# Interface mutations in a minibinder against a SnoaL-like protein

The target was a SnoaL-like domain-containing protein from Mycobacteriales, and the binder was a helical design of 73 residues.

Target sequence: MDTAQDQAAATDVVAAFRTATTTADFDTLMDLLTEDAALTSPLSGRMVFRGKDDLRVLLTAAYGGLSGLRWTDEIGDGNRRVLLAEASVGPFRLTEALVLDLADDGRIRGLSPHLRPWLTLTAVAVRLAPGLFKHPGVLRRAMRGAATP

Starting binder: NDPDEEEDRSLREFYRAFKRLPRGGFSEEGLREYIRAFRRVVDRLDPEEAASFAEYAFQMLSQPLREHLRRQQ

Predicted starting complex, target first:
Amino acid sequence: MDTAQDQAAATDVVAAFRTATTTADFDTLMDLLTEDAALTSPLSGRMVFRGKDDLRVLLTAAYGGLSGLRWTDEIGDGNRRVLLAEASVGPFRLTEALVLDLADDGRIRGLSPHLRPWLTLTAVAVRLAPGLFKHPGVLRRAMRGAATP
Amino acid sequence: NDPDEEEDRSLREFYRAFKRLPRGGFSEEGLREYIRAFRRVVDRLDPEEAASFAEYAFQMLSQPLREHLRRQQ
Repeated sequence: MDTAQDQAAATDVVAAFRTATTTADFDTLMDLLTEDAALTSPLSGRMVFRGKDDLRVLLTAAYGGLSGLRWTDEIGDGNRRVLLAEASVGPFRLTEALVLDLADDGRIRGLSPHLRPWLTLTAVAVRLAPGLFKHPGVLRRAMRGAATP
Repeated sequence: NDPDEEEDRSLREFYRAFKRLPRGGFSEEGLREYIRAFRRVVDRLDPEEAASFAEYAFQMLSQPLREHLRRQQ
């Protein structure tokens, strides 16, 4: 991420990511990811969701279940950004620190969400369940991401 | 049989058992069914996978259990 054009592309992608998540535009969101994009679960140790098809299921369930999502700050430049957010799950307030790992073309290669507080995280776990268990292969593959080869 | 299809079936059975817990008032019978379904999932997993699933399953249980206990008040 060494040129002004690469920095501008990364900045545009991150801005589009914020807009896509707040407007529930998951088609656009998928276009912002690399083909090999991976998300490390905030809910369970080594659970890792890989690839756009599985991430669509996960991110639709996750961001579709939030209300009042607001991106409040962005920290960093270059290939790693941390986005801060506030939102609610039902009556429970949450905060998120989302670490984005960007590819050289500015698209998102890695997502590492960190959510607080713990009780709200348990509400997130329940809200994800219908989507994940409707597509159990997504969950199965994510659990195998926790396995050591 | 395809091991992946068997695992996916066990995951679906677990979620059905989970949904029945609050509907059945967290009865002993419902809890036994939930535990059996949980075990069928983890029996197919290596230790690290099993730990990951257990963490998620515990988080899932927390909210409906808390609500059940609140209603007992």

The site was a largely helical, hydrophobic surface running from target W118 to R144, joined by strand residue F92 and a loop carrying L43, S44, R46 and M47. The binder met it mainly with helices 1 and 3.

All structures and binding changes were computed predictions, not laboratory measurements. Each trial mutated the best binder so far, called the reference.

## Trial 1: L11F

Binder L11, in helix 1, lay against target F133, P136, R140 and M143. The predicted verdict on L11F was a greatly impaired binder.

The phenylalanine kept those neighbours and also reached target L139, so the contacts alone did not explain the loss. The ring may have been too bulky for a space that suited leucine.

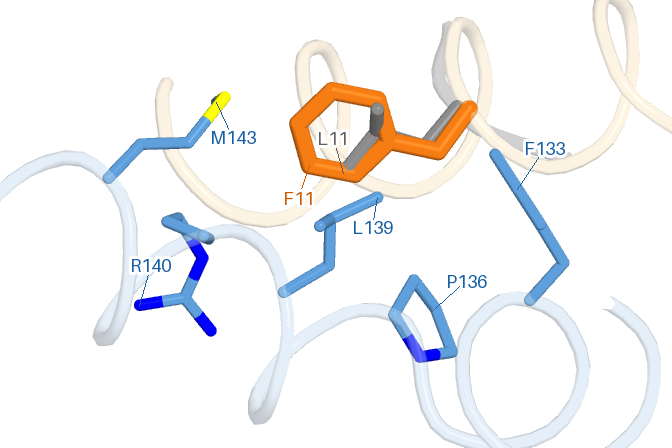
L11F beside target F133, P136, L139 and M143, with the old side chain gray, the new one orange and target residues blue. These views use one predicted model apiece and draw its polar contacts as dashes; only those that persist from model to model count as bonds in the text.

## Trial 2: Q59L

Binder Q59, in helix 3, hydrogen-bonded to the backbone of target L43 and touched L43 and T122. Compared with the reference, the Q59L binder showed a gain in predicted affinity.

The leucine sat against target L43 and W118. Its nonpolar surface probably suited these hydrophobic neighbours enough to outweigh the loss of two hydrogen bonds, the glutamine's and one from binder E55 to the target G45 backbone. Q59L was carried forward into the new reference.

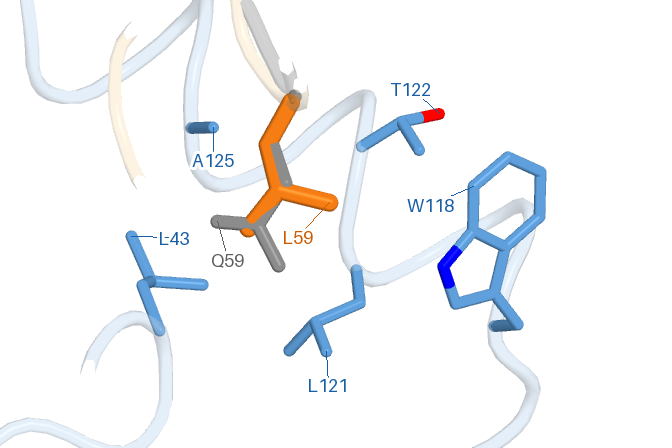
Q59L with target L43, W118 and T122.

## Trial 3: E7K/F53G

Binder E7 touched target R140 and formed a salt bridge with R144, while binder F53 rested on target F133 and M143. E7K/F53G was expected to lower affinity sharply.

The lysine put a positive charge near target R144, and the glycine only grazed target M143. Repulsion, lost hydrophobic surface and a more flexible helix 3 could all have contributed.

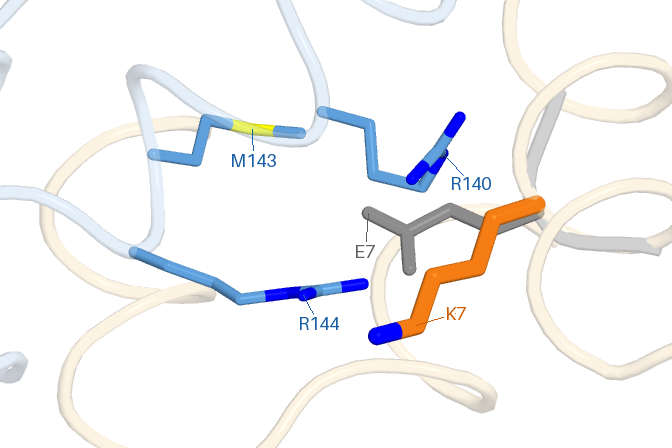
E7K with target R140, M143 and R144.

## Trial 4: D4N/E7V

Binder D4 formed salt bridges with target R140 and R144, and binder E7 with R144. For D4N/E7V, the predicted verdict was a roughly equivalent binder, and the reference stayed.

Both new residues touched target R140, and the asparagine hydrogen-bonded to R144. Binder E49 gained a salt bridge to that arginine, perhaps offsetting the loss of two charges that appeared dispensable.

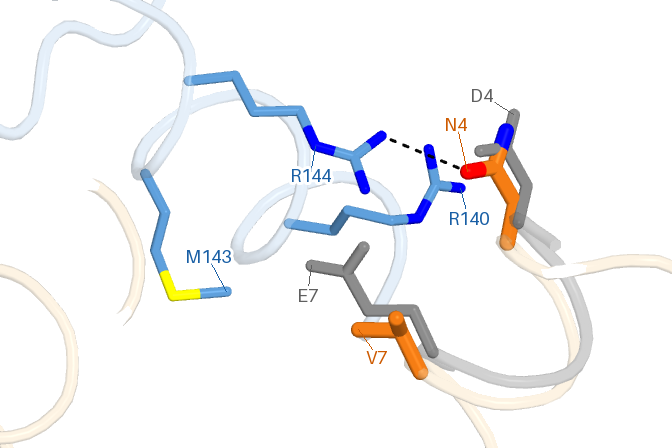
D4N/E7V with target R140, M143 and R144.

## Trial 5: E55P

Binder E55, in helix 3, hydrogen-bonded to target S44. Against the reference, E55P showed a large loss of predicted affinity.

The proline made no lasting contact, and binder S52 lost its backbone hydrogen bond to target S44. Binder F53 and Y56 also parted from target F133 and L132, respectively. Proline lacks the amide hydrogen that a helix uses, so it probably distorted this stretch.

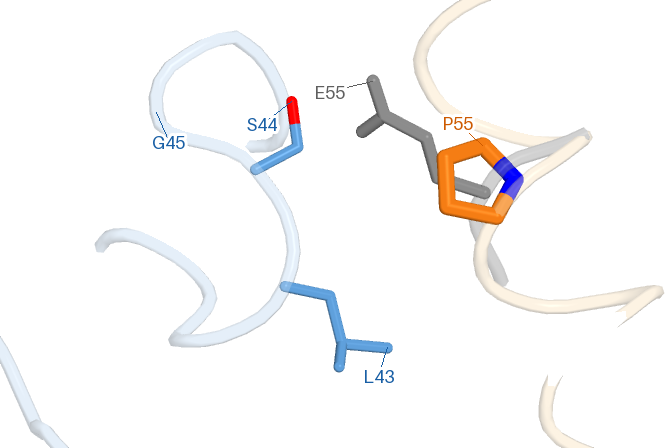
E55P with target L43, S44 and G45.

## Trial 6: D4Y/L11I

Binder D4 paired with target R140 and R144, and binder L11 touched target F133, P136, R140 and M143. D4Y/L11I was expected to weaken binding greatly.

The tyrosine lay on target R140 without salt bridges, and the isoleucine reached only F133 and P136. Since trial 4 had tolerated a neutral residue at binder position 4, isoleucine's different branching was a plausible cause, though the bulky tyrosine could not be excluded.

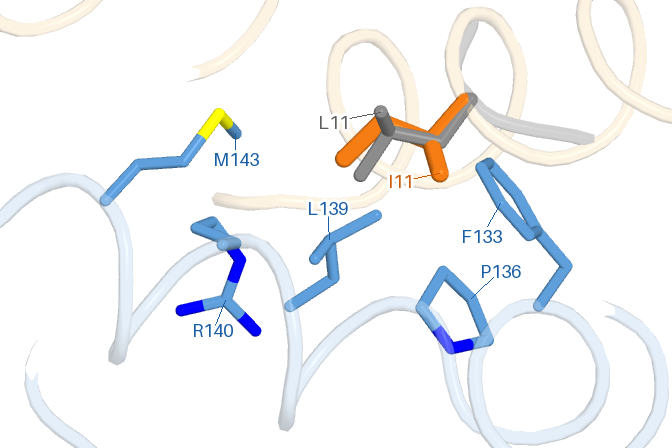
L11I with target F133, P136, R140 and M143.

## Trial 7: D8N

Binder D8, in helix 1, touched target P136 and formed a salt bridge with R140. The computed verdict on D8N was an impaired binder.

The asparagine kept target P136 but offered R140 only a hydrogen bond, and binder D4 lost its bridge to target R144. With side-chain size nearly unchanged, the missing charge was the likely cause.

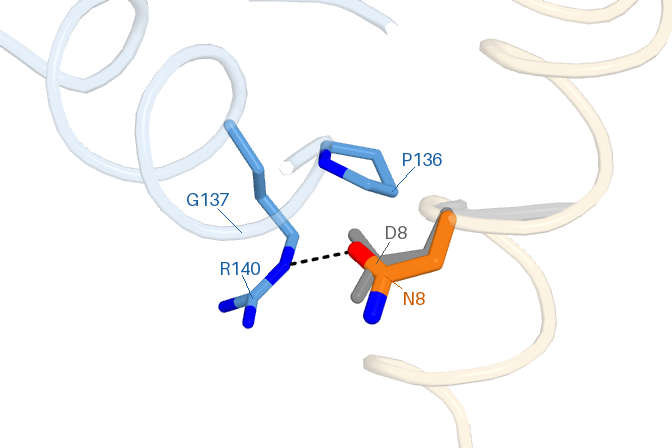
D8N with target P136, G137 and R140.

## Trial 8: F53Y

Binder F53, in helix 3, contacted target F133 and M143. Relative to the reference, F53Y showed a steep drop in predicted affinity.

The tyrosine exchanged target F133 for L139, while binder L11 and L45 both lost touch with target M143. The added hydroxyl probably fitted poorly in this hydrophobic cluster and disturbed its packing.

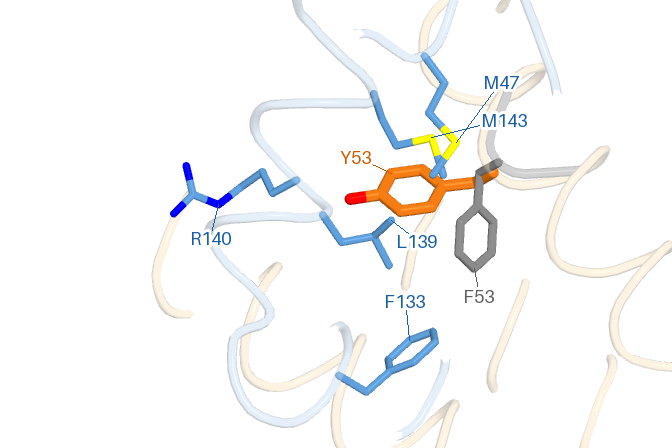
F53Y with target F133, L139 and M143.

## Trial 9: L11D/E55L

Binder L11 occupied the patch around target F133, P136 and M143, and binder E55 hydrogen-bonded to target S44. L11D/E55L was expected to reduce affinity severely.

The variant could not be placed reliably, leaving its contacts unknown. A charge in a hydrophobic patch and a side chain unable to hydrogen-bond to serine were both plausible costs.

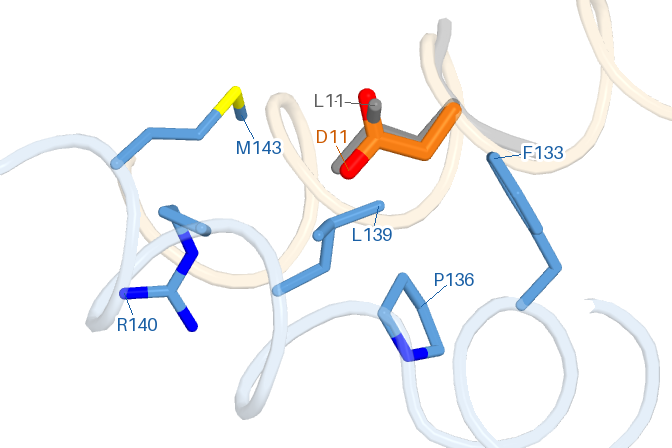
L11D, overlaid on the reference pose, with target F133, P136 and M143.

## Trial 10: E48V/E55D

Both positions faced the target loop, binder E48 forming a salt bridge with target R46 and binder E55 a hydrogen bond with target S44. The predicted verdict on E48V/E55D was a much poorer binder.

The aspartate kept the bond to target S44, whereas the valine scarcely reached R46. Binder Q63 also lost its bond to the target L119 backbone. The missing salt bridge or valine's low helix propensity may have mattered, but neither mutation was tested alone.

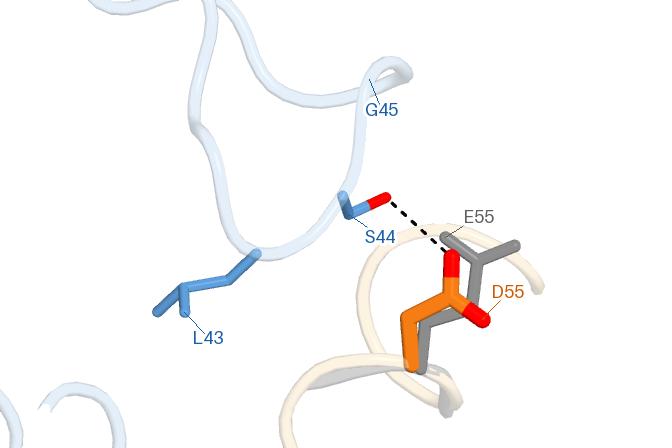
E55D with target L43, S44 and G45.

## Trial 11: Y15K/M60A

Binder Y15 covered target A129, P130 and F133 from helix 1, and binder M60 met target A125, A129 and F133 from helix 3. Compared with the reference, Y15K/M60A showed a large loss of modelled affinity.

No dependable pose emerged. Exchanging a ring for a charge while shortening the methionine probably removed much of the hydrophobic cover around target A129 and F133.

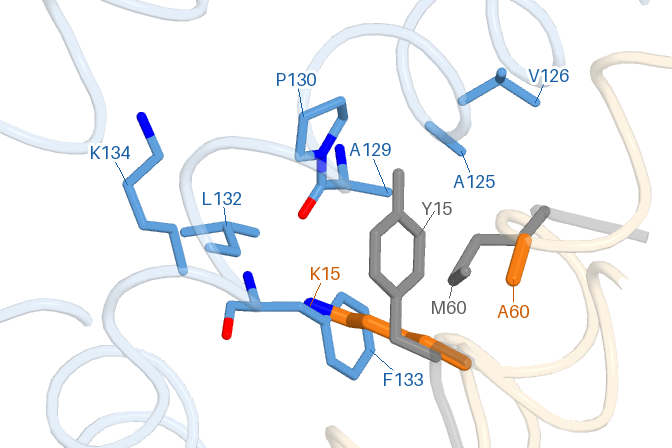
Y15K/M60A, overlaid on the reference pose, with target A125, A129, P130 and F133.

## Trial 12: Y56A

Binder Y56 nestled among target L43, M47, A125, L132 and F133 and hydrogen-bonded to the backbones of A125 and A129. Y56A was expected to lower affinity greatly.

The alanine merely brushed target M47, and binder F53 and M60 lost contact with target F133 and A129, respectively. The tyrosine seemed to be an anchor spanning the target's loop and helical surface.

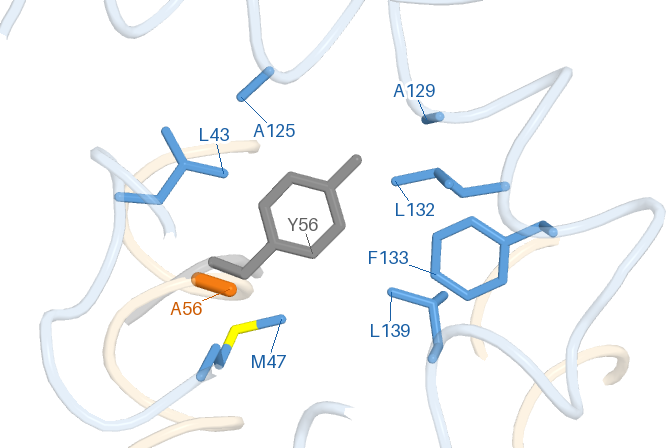
Y56A with target L43, M47, A125, A129 and F133.

## Trial 13: L59V/Q63M

Binder L59 touched target L43 and W118. Binder Q63 contacted target F92, T122, A123 and V126, with hydrogen bonds to T122 and the L119 backbone. For L59V/Q63M, the computed verdict was a severely impaired binder.

The valine traded target W118 for T122, and the methionine kept F92, A123 and V126 without either hydrogen bond. Either change may have unseated helix 3, as binder Y56 also lost its bond to target A129.

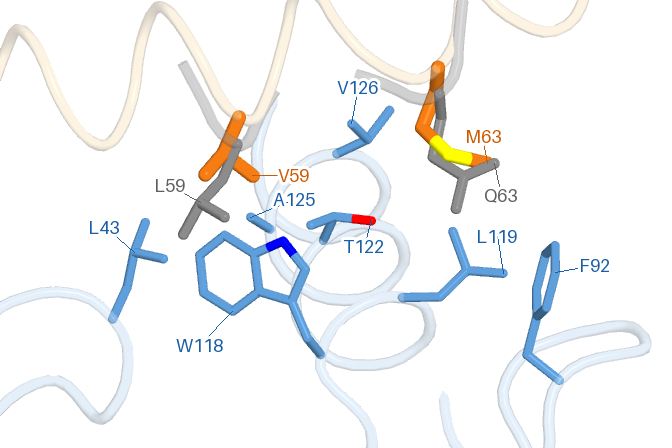
L59V/Q63M with target L43, F92, W118 and T122.

## Trial 14: L45M

Binder L45, in the loop before helix 3, touched target M143. Set against the reference, L45M showed essentially no change in predicted affinity and was not kept.

The methionine made no persistent contact with the target, which suggested that this peripheral position contributed little.

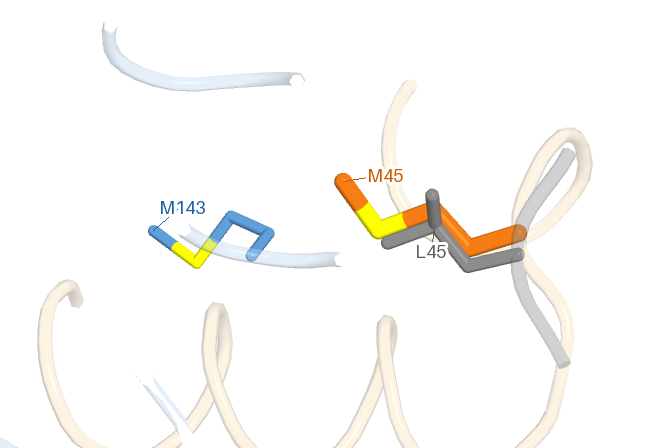
L45M with target M143.

## Trial 15: E49Y/M60D

Binder E49 lay against target M143 and R144, and binder M60 against target A125, A129 and F133. E49Y/M60D was expected to cut affinity sharply.

The binding mode was too uncertain to assign contacts. Burying an aspartate against nonpolar residues was a likely penalty, although the tyrosine's share remained unknown.

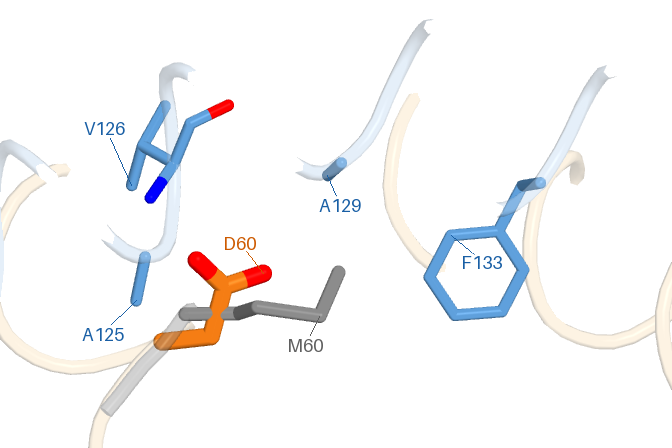
M60D, overlaid on the reference pose, with target A125, A129 and F133.

## Trial 16: Q63I

Binder Q63 sat among target F92, T122, A123 and V126, hydrogen-bonding to T122 and the L119 backbone. The predicted verdict on Q63I was a far weaker binder.

The isoleucine touched only target V126, and binder M60 lost target A125 and A129. A short, beta-branched side chain apparently could not reach across to target F92 or replace the glutamine's interactions.

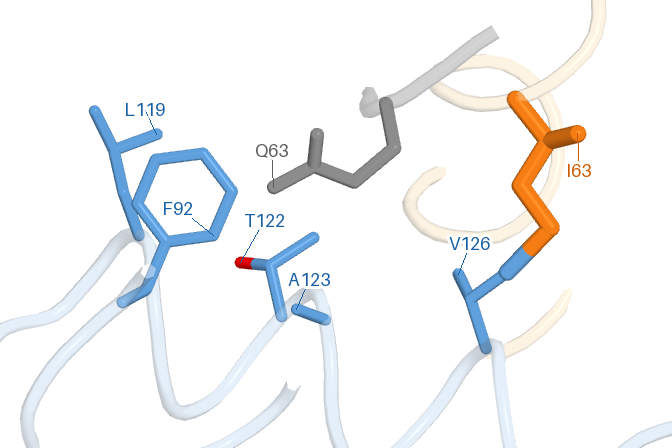
Q63I with target F92, T122, A123 and V126.

## Trial 17: Y56K

Binder Y56 contacted target L43, M47, A125, L132 and F133 and hydrogen-bonded to the target backbone. In comparison with the reference, Y56K showed a large fall in computed affinity.

No trustworthy placement was found. As with alanine, losing the ring and hydroxyl was probably costly, and lysine would also have brought a charge into nonpolar surroundings.

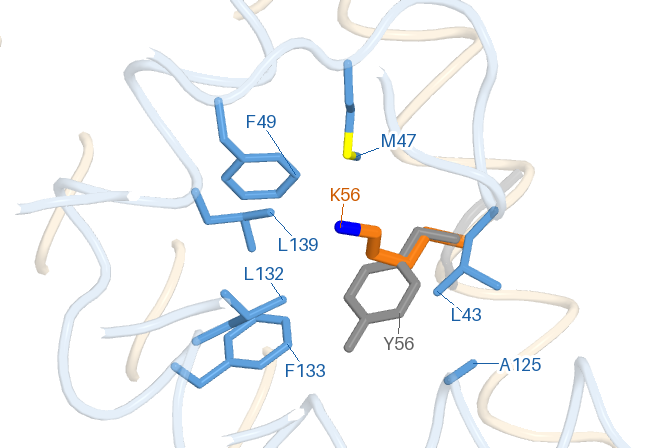
Y56K, overlaid on the reference pose, with target L43, M47, L132 and F133.

## Trial 18: E55D/Q63F

Binder E55 hydrogen-bonded to target S44, while binder Q63 bonded to target T122 and the L119 backbone and touched F92, A123 and V126. E55D/Q63F was expected to raise affinity, and the variant became the reference.

The aspartate lay against target S44 and kept the hydrogen bond. The phenylalanine spread over target F92, L119, T122 and A123, where broad aromatic packing may have outweighed the lost hydrogen bonds. Neither mutation was isolated, but E55D evidently could be accommodated, which cast more suspicion on E48V in trial 10.

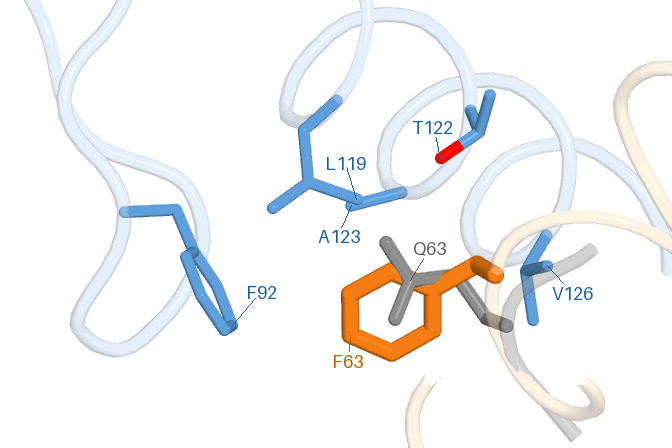
Q63F with target F92, L119, T122 and A123.

## The final design and what the target wants

The best design carried E55D/Q59L/Q63F and was predicted to bind better than the starting binder, with a confidently modelled interface.

Final binder: NDPDEEEDRSLREFYRAFKRLPRGGFSEEGLREYIRAFRRVVDRLDPEEAASFADYAFLMLSFPLREHLRRQQ

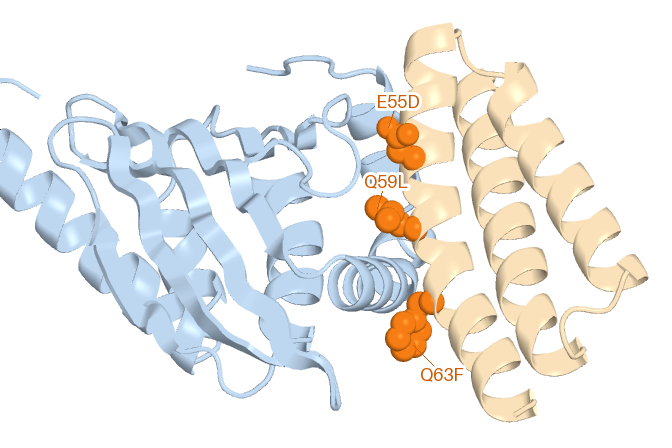
The final complex, with the target pale blue, the binder pale orange and side chains changed from the start as orange spheres.

The predictions favored a closely fitted hydrophobic core around target F133 and M143, with tyrosine at binder position 56, phenylalanine at 53 and leucine at 11. Binder Y15 and M60 probably belonged to this core too, though they were changed only in double mutants. Further along helix 3, leucine was favored at 59, beside target L43, and phenylalanine at 63, beside target F92, the latter tested only together with E55D.

At the polar edges, the predictions favored an acid at binder position 8 facing target R140 and a residue at 55 able to hydrogen-bond to target S44. The case for binder E48 was weaker, as its salt bridge was absent from the final interface. Binder positions 4, 7 and 45 tolerated some change.

The predictions argued against extra bulk at binder position 11, a hydroxyl at 53 and proline within helix 3. Variants with charged or truncated core residues, or with beta-branched residues at 11, 59 or 63, also fared poorly, although many of them carried a second mutation.